Student: The target is ribonuclease VapC from Nitratireductor sp.: MTAKYMLDTNVVSAIVSRRSEKLLEKVTATPPGQFCVSAITAGEIEFGLALRPEATRLRHAVSLFMAEVNILPWNGEVALSYGRLRARLVKAGLGLGSIDMLIAAHSLHEGRILVTNDKAFFAIPGFAVEDWNA

The starting minibinder is: DKLEKKLKKLKKKDDSDNGYILNIADIFIKLYAKYSKEFKNKDSEEFKKWRKKFKERMKALMEYLDKILDEDDEELEKRRQ

Predicted complex (target, then binder):
Amino acid sequence: MTAKYMLDTNVVSAIVSRRSEKLLEKVTATPPGQFCVSAITAGEIEFGLALRPEATRLRHAVSLFMAEVNILPWNGEVALSYGRLRARLVKAGLGLGSIDMLIAAHSLHEGRILVTNDKAFFAIPGFAVEDWNA
Amino acid sequence: DKLEKKLKKLKKKDDSDNGYILNIADIFIKLYAKYSKEFKNKDSEEFKKWRKKFKERMKALMEYLDKILDEDDEELEKRRQ
């Protein structure tokens, strides 16, 4: 079973924190096993939790949600896709933050739809991306 | 039933940190209720595998709820003494 949607860090946070009812409606309407995250995103999530070691209920809620999600490795094959994407964006005069570029390349390489509310991803021509907050 | 009672107890505590657990519990309940209805053949190995995973998820949630509710009960008992 191959996950259709890749979630970014902010979307995972918004799900756990119930920041958007529209997001939660789409999440509960989506079949089990359809979500993944990049290992980069998993690292970003752990960074946020590590800054707040006292937030034990938050950590546990994240843990429960992440058990439903496939963490995809960011490997050498993804790195080649990243290099090609980065060159394409430079030639097009488009910029993305360093972490965002790693995640975009991962989603593109794996053929997933990136679910995010960061407008920077929507500027990438032909990039499969959705905003579930809108 | 028993999960819903524990969730109601947690809601009464009015602790913003408990909101994270309540949100995840709500998502799990809705997600699994929907997809338990959508399985076409409930005798299939696919459904049995899904149901086992669902039970494991719910057991983990119940154990965590028991833990945090017991912590609150201990604080209340200390205040009474």

Tutor: Every structure and outcome here is computed, a plausible guess rather than a measurement.

Student: What does the first trial, binder isoleucine 68 to glutamine, do?

Tutor: Ile68, in helix 3, rests against target Arg57. The predicted effect is negative, and no reliable binding position emerges. Glutamine probably covers the arginine's hydrocarbon stem less well.

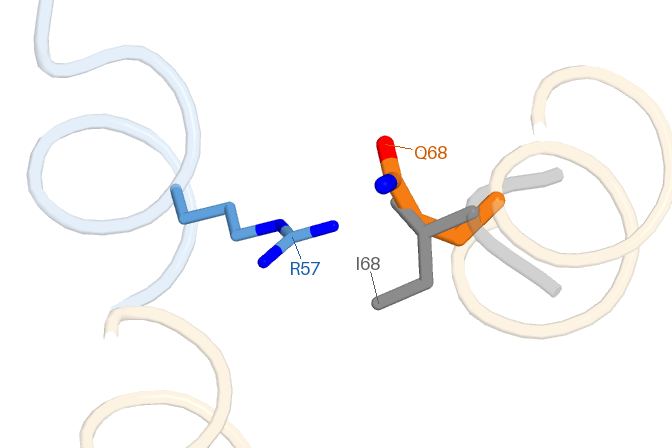
Isoleucine 68 to glutamine beside target Arg57, with the old side chain gray, the new one orange and target residues blue. These views use one predicted model apiece and draw its polar contacts as dashes; some don't hold up in repeat predictions, and the text doesn't count them.

Student: What about phenylalanine 28 to leucine, tyrosine 35 to phenylalanine and arginine 57 to leucine?

Tutor: In helix 2, Phe28 contacts target Leu64 and Glu68, while Tyr35 hydrogen-bonds to the target's Ala29 backbone and lies along Thr30 through Pro32. Binder Arg57, in helix 3, bonds to the target's Ala67 backbone and pairs with Glu68. The modelled interface holds about level. Leu28 keeps target Leu64, Phe35 keeps both prolines, and Leu57 makes little contact. Gains elsewhere, including binder Tyr32 against target Glu68, may offset the losses.

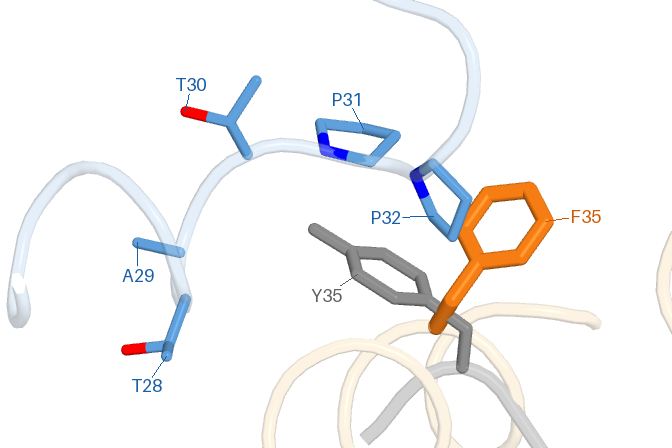
Tyrosine 35 to phenylalanine, with target Thr28 through Pro32.

Student: And aspartate 26 to serine?

Tutor: Asp26, in helix 2, forms a salt bridge with target Arg18. Predicted binding is essentially unchanged, so the starting design remains the incumbent. Serine only grazes the arginine, suggesting that the bridge adds little.

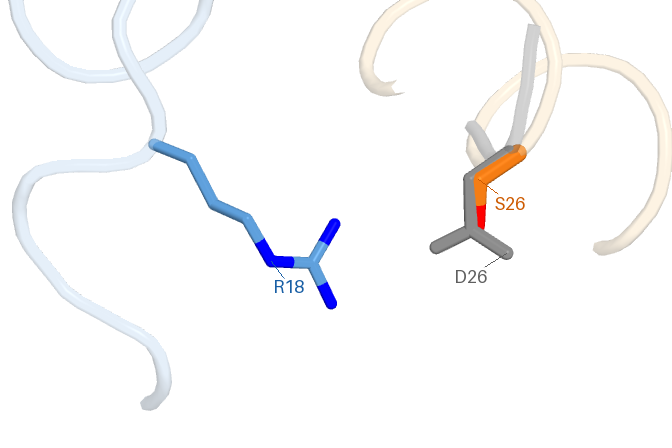
Aspartate 26 to serine, with target Arg18.

Student: How do arginine 57 to aspartate and leucine 65 to methionine fare?

Tutor: Binder Arg57 holds target Ala67 and Glu68, while Leu65, also in helix 3, has no lasting contact. The modelled interface improves, making this the incumbent. Asp57 sits against target Glu68, a like-charge pairing that hardly explains the gain. However, binder Lys53 now bonds to the target's Ala67 backbone, and binder Phe54 and Glu46 reach target Glu68 and Met1, respectively. Those contacts may help, but neither mutation can be credited alone.

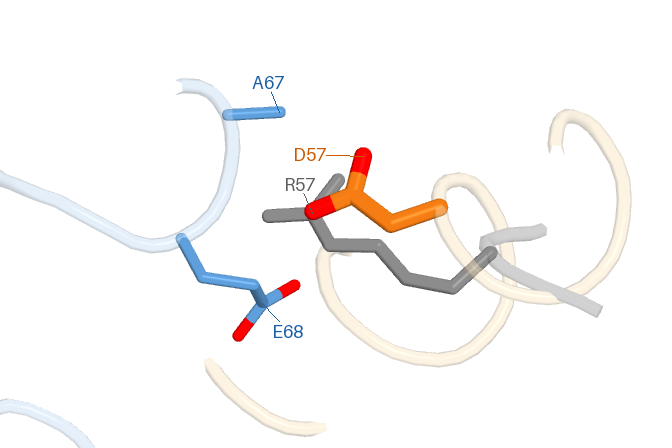
Arginine 57 to aspartate, with target Ala67 and Glu68.

Student: What happens with phenylalanine 28 to glutamine and glutamate 38 to arginine?

Tutor: Phe28 leans on target Glu68, while Glu38, further along helix 2, has no regular partner on the target. The pair is predicted to diminish binding sharply, leaving the binder's placement uncertain. Losing the hydrophobic ring is a plausible cause.

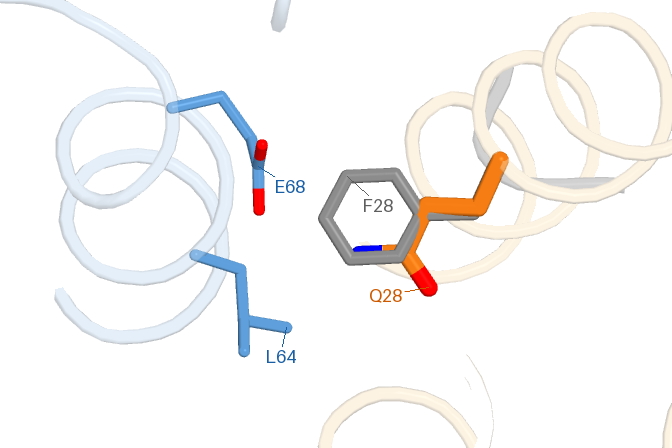
Phenylalanine 28 to glutamine, with target Leu64 and Glu68.

Student: And isoleucine 27 to histidine with lysine 34 to valine?

Tutor: Both are in helix 2, where Ile27 contacts target Thr28 and Lys34 skims target Thr28 and Ala29. The variant badly underperforms in silico and has no dependable docking geometry. A polar ring may fit poorly in place of isoleucine, though valine could contribute.

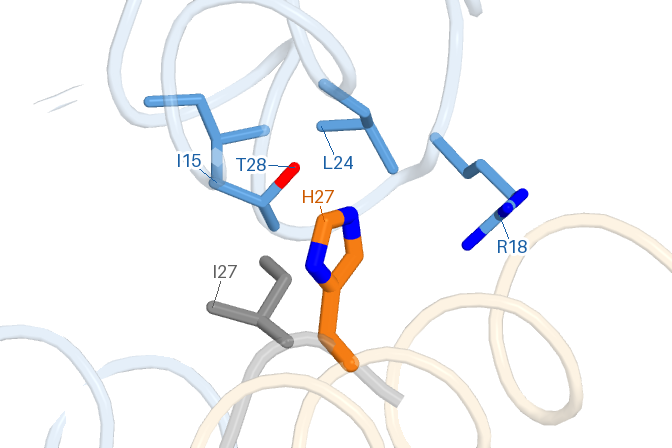
Isoleucine 27 to histidine, overlaid on the earlier design's pose, with target Ile15, Arg18, Leu24 and Thr28.

Student: What of leucine 31 to methionine, aspartate 57 to phenylalanine and leucine 76 to glutamine?

Tutor: Leu31, in helix 2, touches target Thr28, Asp57 faces target Glu68, and Leu76, in helix 3, has no stable contact. The predicted effect is positive, and all three enter the incumbent. Met31 reaches target Val27, Pro31 and Pro32, while Phe57 covers target Leu64 and Glu68. Binder Ile21 and Phe28 also gain target Leu64 and Phe65, respectively. Broader hydrophobic packing and less charge repulsion probably help, though the mutations' shares are unknown.

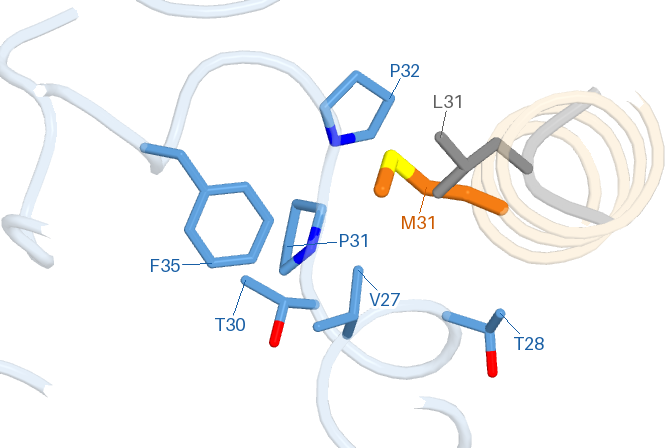
Leucine 31 to methionine, with target Val27, Thr28, Pro31, Pro32 and Phe35.

Student: What does glutamate 38 to arginine do alone?

Tutor: Glu38 still lacks a steady target partner. This mutation is predicted to boost binding and joins the incumbent. Arg38 merely brushes target Ala29 and Pro31, too little to explain the gain. The result does point to Gln28 as the problem in the earlier pair.

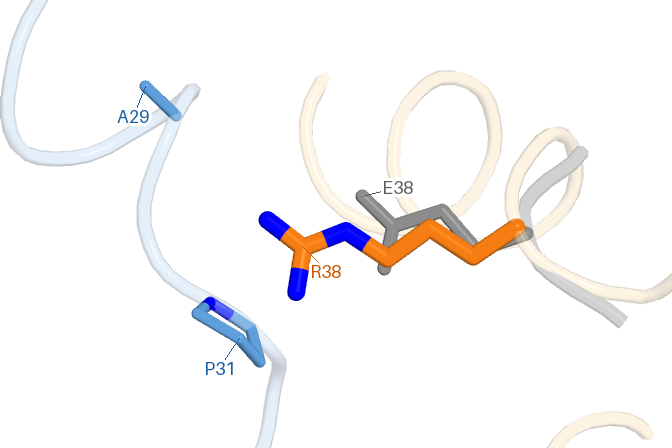
Glutamate 38 to arginine, with target Ala29 and Pro31.

Student: How about phenylalanine 28 to glutamine with aspartate 66 to glutamate?

Tutor: Phe28 now lies against target Phe65 and Glu68, while Asp66, in helix 3, makes no sustained contact. The modelled interface deteriorates severely, and no convincing complex forms. The lost ring seems a likelier cause than the conservative acid swap.

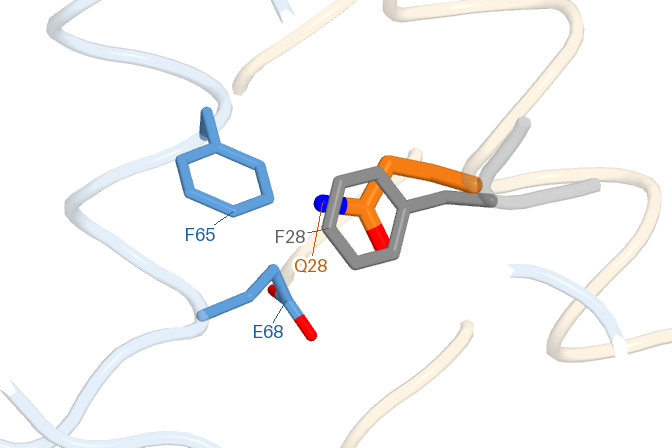
Phenylalanine 28 to glutamine, with target Phe65 and Glu68.

Student: And isoleucine 27 to leucine?

Tutor: Ile27 nestles against target Leu24 and Thr28. The variant is expected to be a weaker binder. Leucine keeps both partners and adds target Val27, so lost contacts are not the explanation. Isoleucine's branching near the backbone may fit better, which would also agree with the histidine trial.

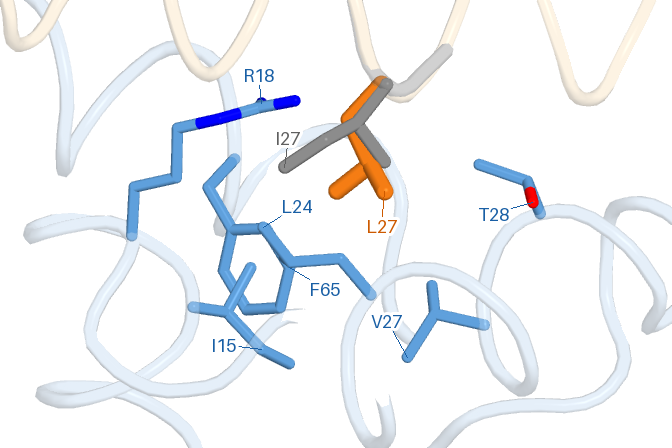
Isoleucine 27 to leucine, with target residues including Leu24, Val27 and Thr28.

Student: What comes of leucine 10 to valine with phenylalanine 28 to glutamine?

Tutor: Leu10, in helix 1, has no consistent target contact, while Phe28 meets target Phe65 and Glu68. The predicted effect is strongly negative, with no trustworthy bound arrangement. Suspicion again falls on Gln28.

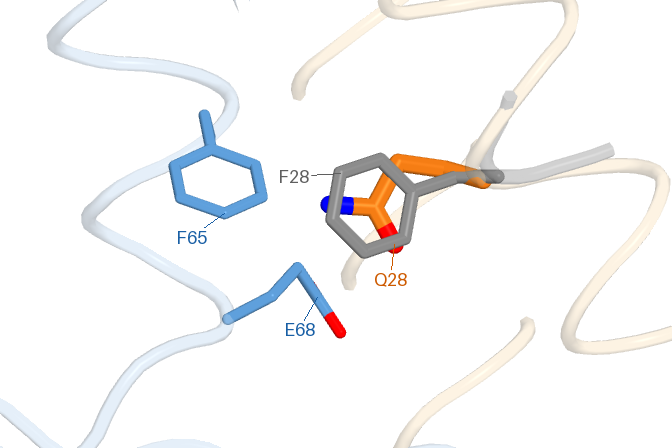
Phenylalanine 28 to glutamine, beside target Phe65 and Glu68.

Student: And isoleucine 68 to tyrosine?

Tutor: In the incumbent, Ile68 touches target Arg57 and His60. The modelled interface deteriorates greatly. Tyrosine keeps only the arginine, and binder Glu71 loses its salt bridge to target Arg57 and its hydrogen bond to target His60. Together with the glutamine result, this suggests a site for a compact hydrophobic side chain.

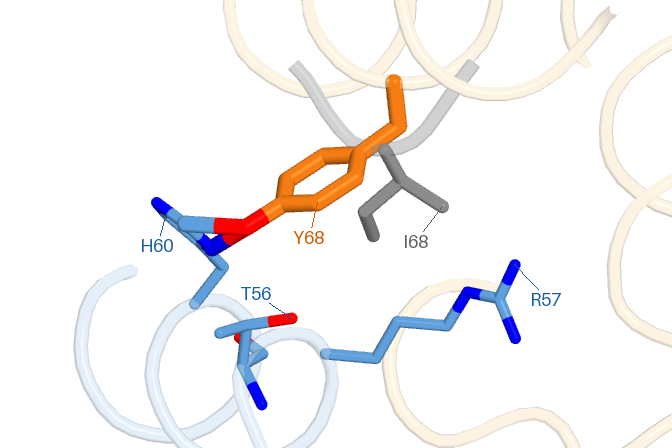
Isoleucine 68 to tyrosine, with target Thr56, Arg57 and His60.

Student: What about phenylalanine 28 to glutamine by itself?

Tutor: The ring's partners are still target Phe65 and Glu68. This mutation alone is predicted to diminish binding steeply. Glutamine scarcely reaches them, and binder Ile21 and Leu61 both lose target Leu64. The position seems to need hydrophobic bulk, consistent with leucine being tolerated in an earlier combination.

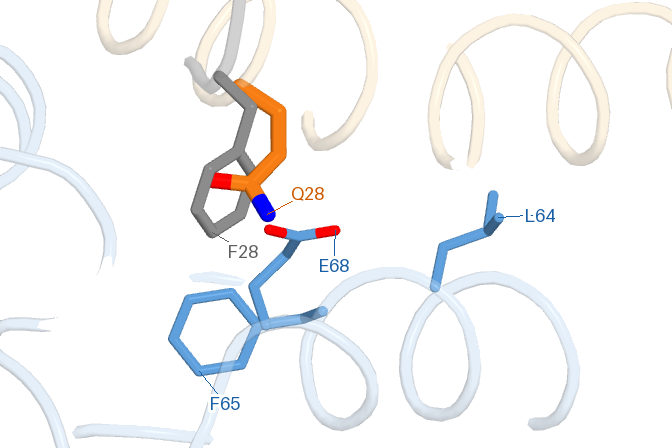
Phenylalanine 28 to glutamine, with target Leu64, Phe65 and Glu68.

Student: How does methionine 58 to tyrosine fare?

Tutor: Met58, in helix 3, has no persistent target contact. The variant is expected to be a much weaker binder. Tyrosine has none either, and the contacts gained elsewhere do not explain the drop. Perhaps the rigid ring disturbs the binder's own packing.

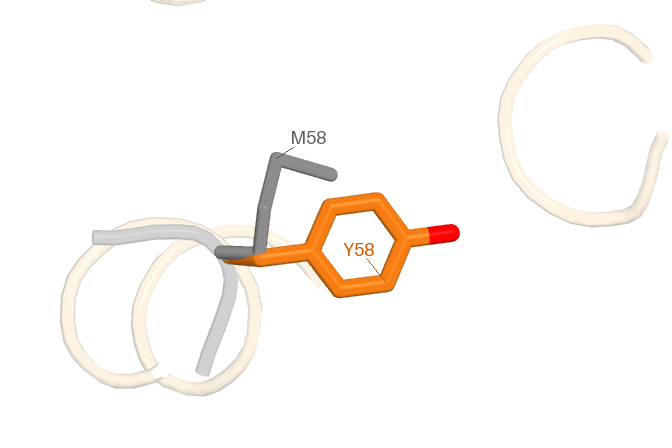
Methionine 58 to tyrosine, with no target residue near enough to draw.

Student: And phenylalanine 54 to leucine?

Tutor: Phe54, also in helix 3, no longer touches the target steadily in the incumbent. The variant underperforms by a wide margin in silico. Leucine finds no target partner, so the cause is unclear, though the ring may brace the binder's helices.

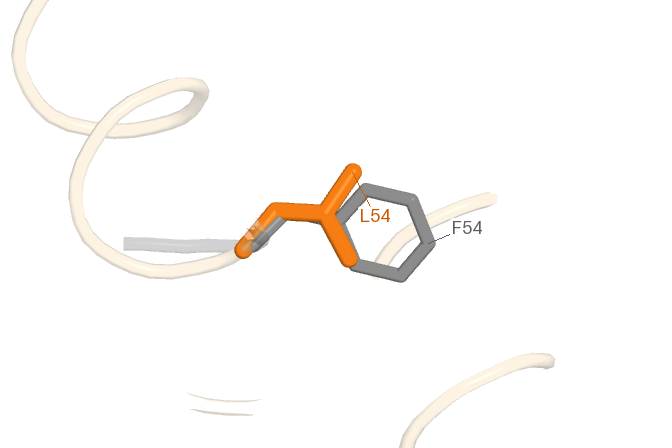
Phenylalanine 54 to leucine, with no target residue near enough to draw.

Student: What about isoleucine 24 to tryptophan with phenylalanine 28 to tyrosine?

Tutor: Ile24, in helix 2, sits among target Val16, Ala61, Leu64 and Phe65, while Phe28 adjoins target Phe65 and Glu68. The predicted effect is heavily negative, and the binder cannot be placed reliably. Tryptophan may overfill the hydrophobic site, or tyrosine's hydroxyl may be poorly accommodated.

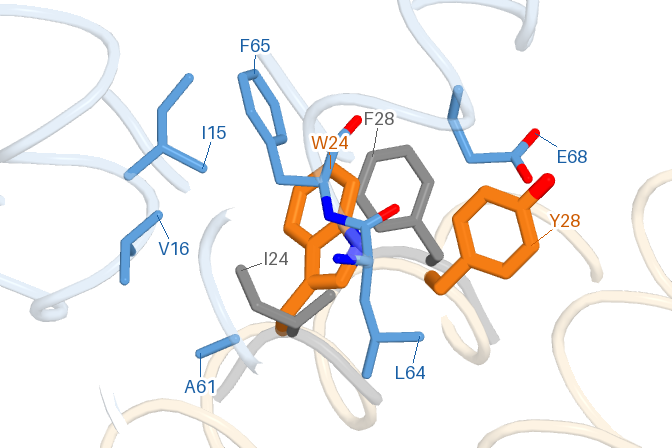
Isoleucine 24 to tryptophan and phenylalanine 28 to tyrosine, with target Ile15, Val16, Ala61, Leu64, Phe65 and Glu68.

Student: Which design is best overall?

Tutor: The incumbent, carrying Met31, Arg38, Phe57, Met65 and Gln76, far outperforms the start in silico and has a confidently predicted interface. Its sequence is: DKLEKKLKKLKKKDDSDNGYILNIADIFIKMYAKYSKRFKNKDSEEFKKWRKKFKEFMKALMEYMDKILDEDDEEQEKRRQ

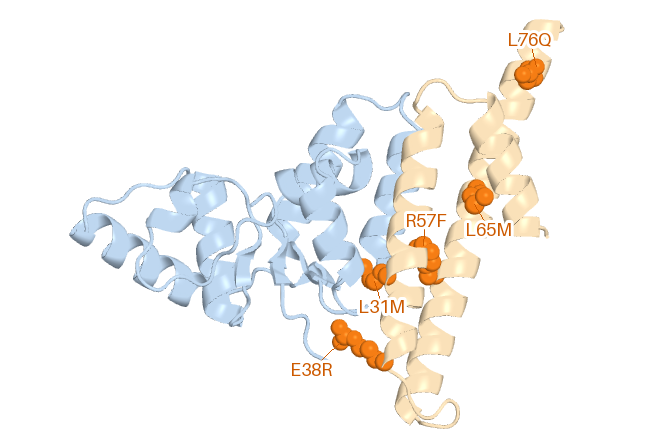
The final complex, with the target pale blue, the binder pale orange and side chains that differ from the start as orange spheres.

Student: So what does this target want from a binder?

Tutor: The predictions favor a hydrophobic face on helix 2. Binder Ile21, Ile24 and Phe28 cover the target patch of Val16, Ala61, Leu64 and Phe65. Binder Ile27 fits target Leu24 and Thr28, and binder Met31 and Tyr35 meet the target's loop around Pro32. On helix 3, they favor compact Ile68 against target Arg57 and His60, with the binder's acidic Glu71, Asp72 and Glu75 around that arginine. Binder Phe57 adds cover over target Leu64, although, like Met31, it is supported only in combination.

They also favor arginine at binder position 38 and keeping Phe54 and Met58, despite little direct contact. They argue against glutamine at binder positions 28 or 68, tyrosine at 68, replacing Ile27, and enlarging Ile24 and Phe28 together.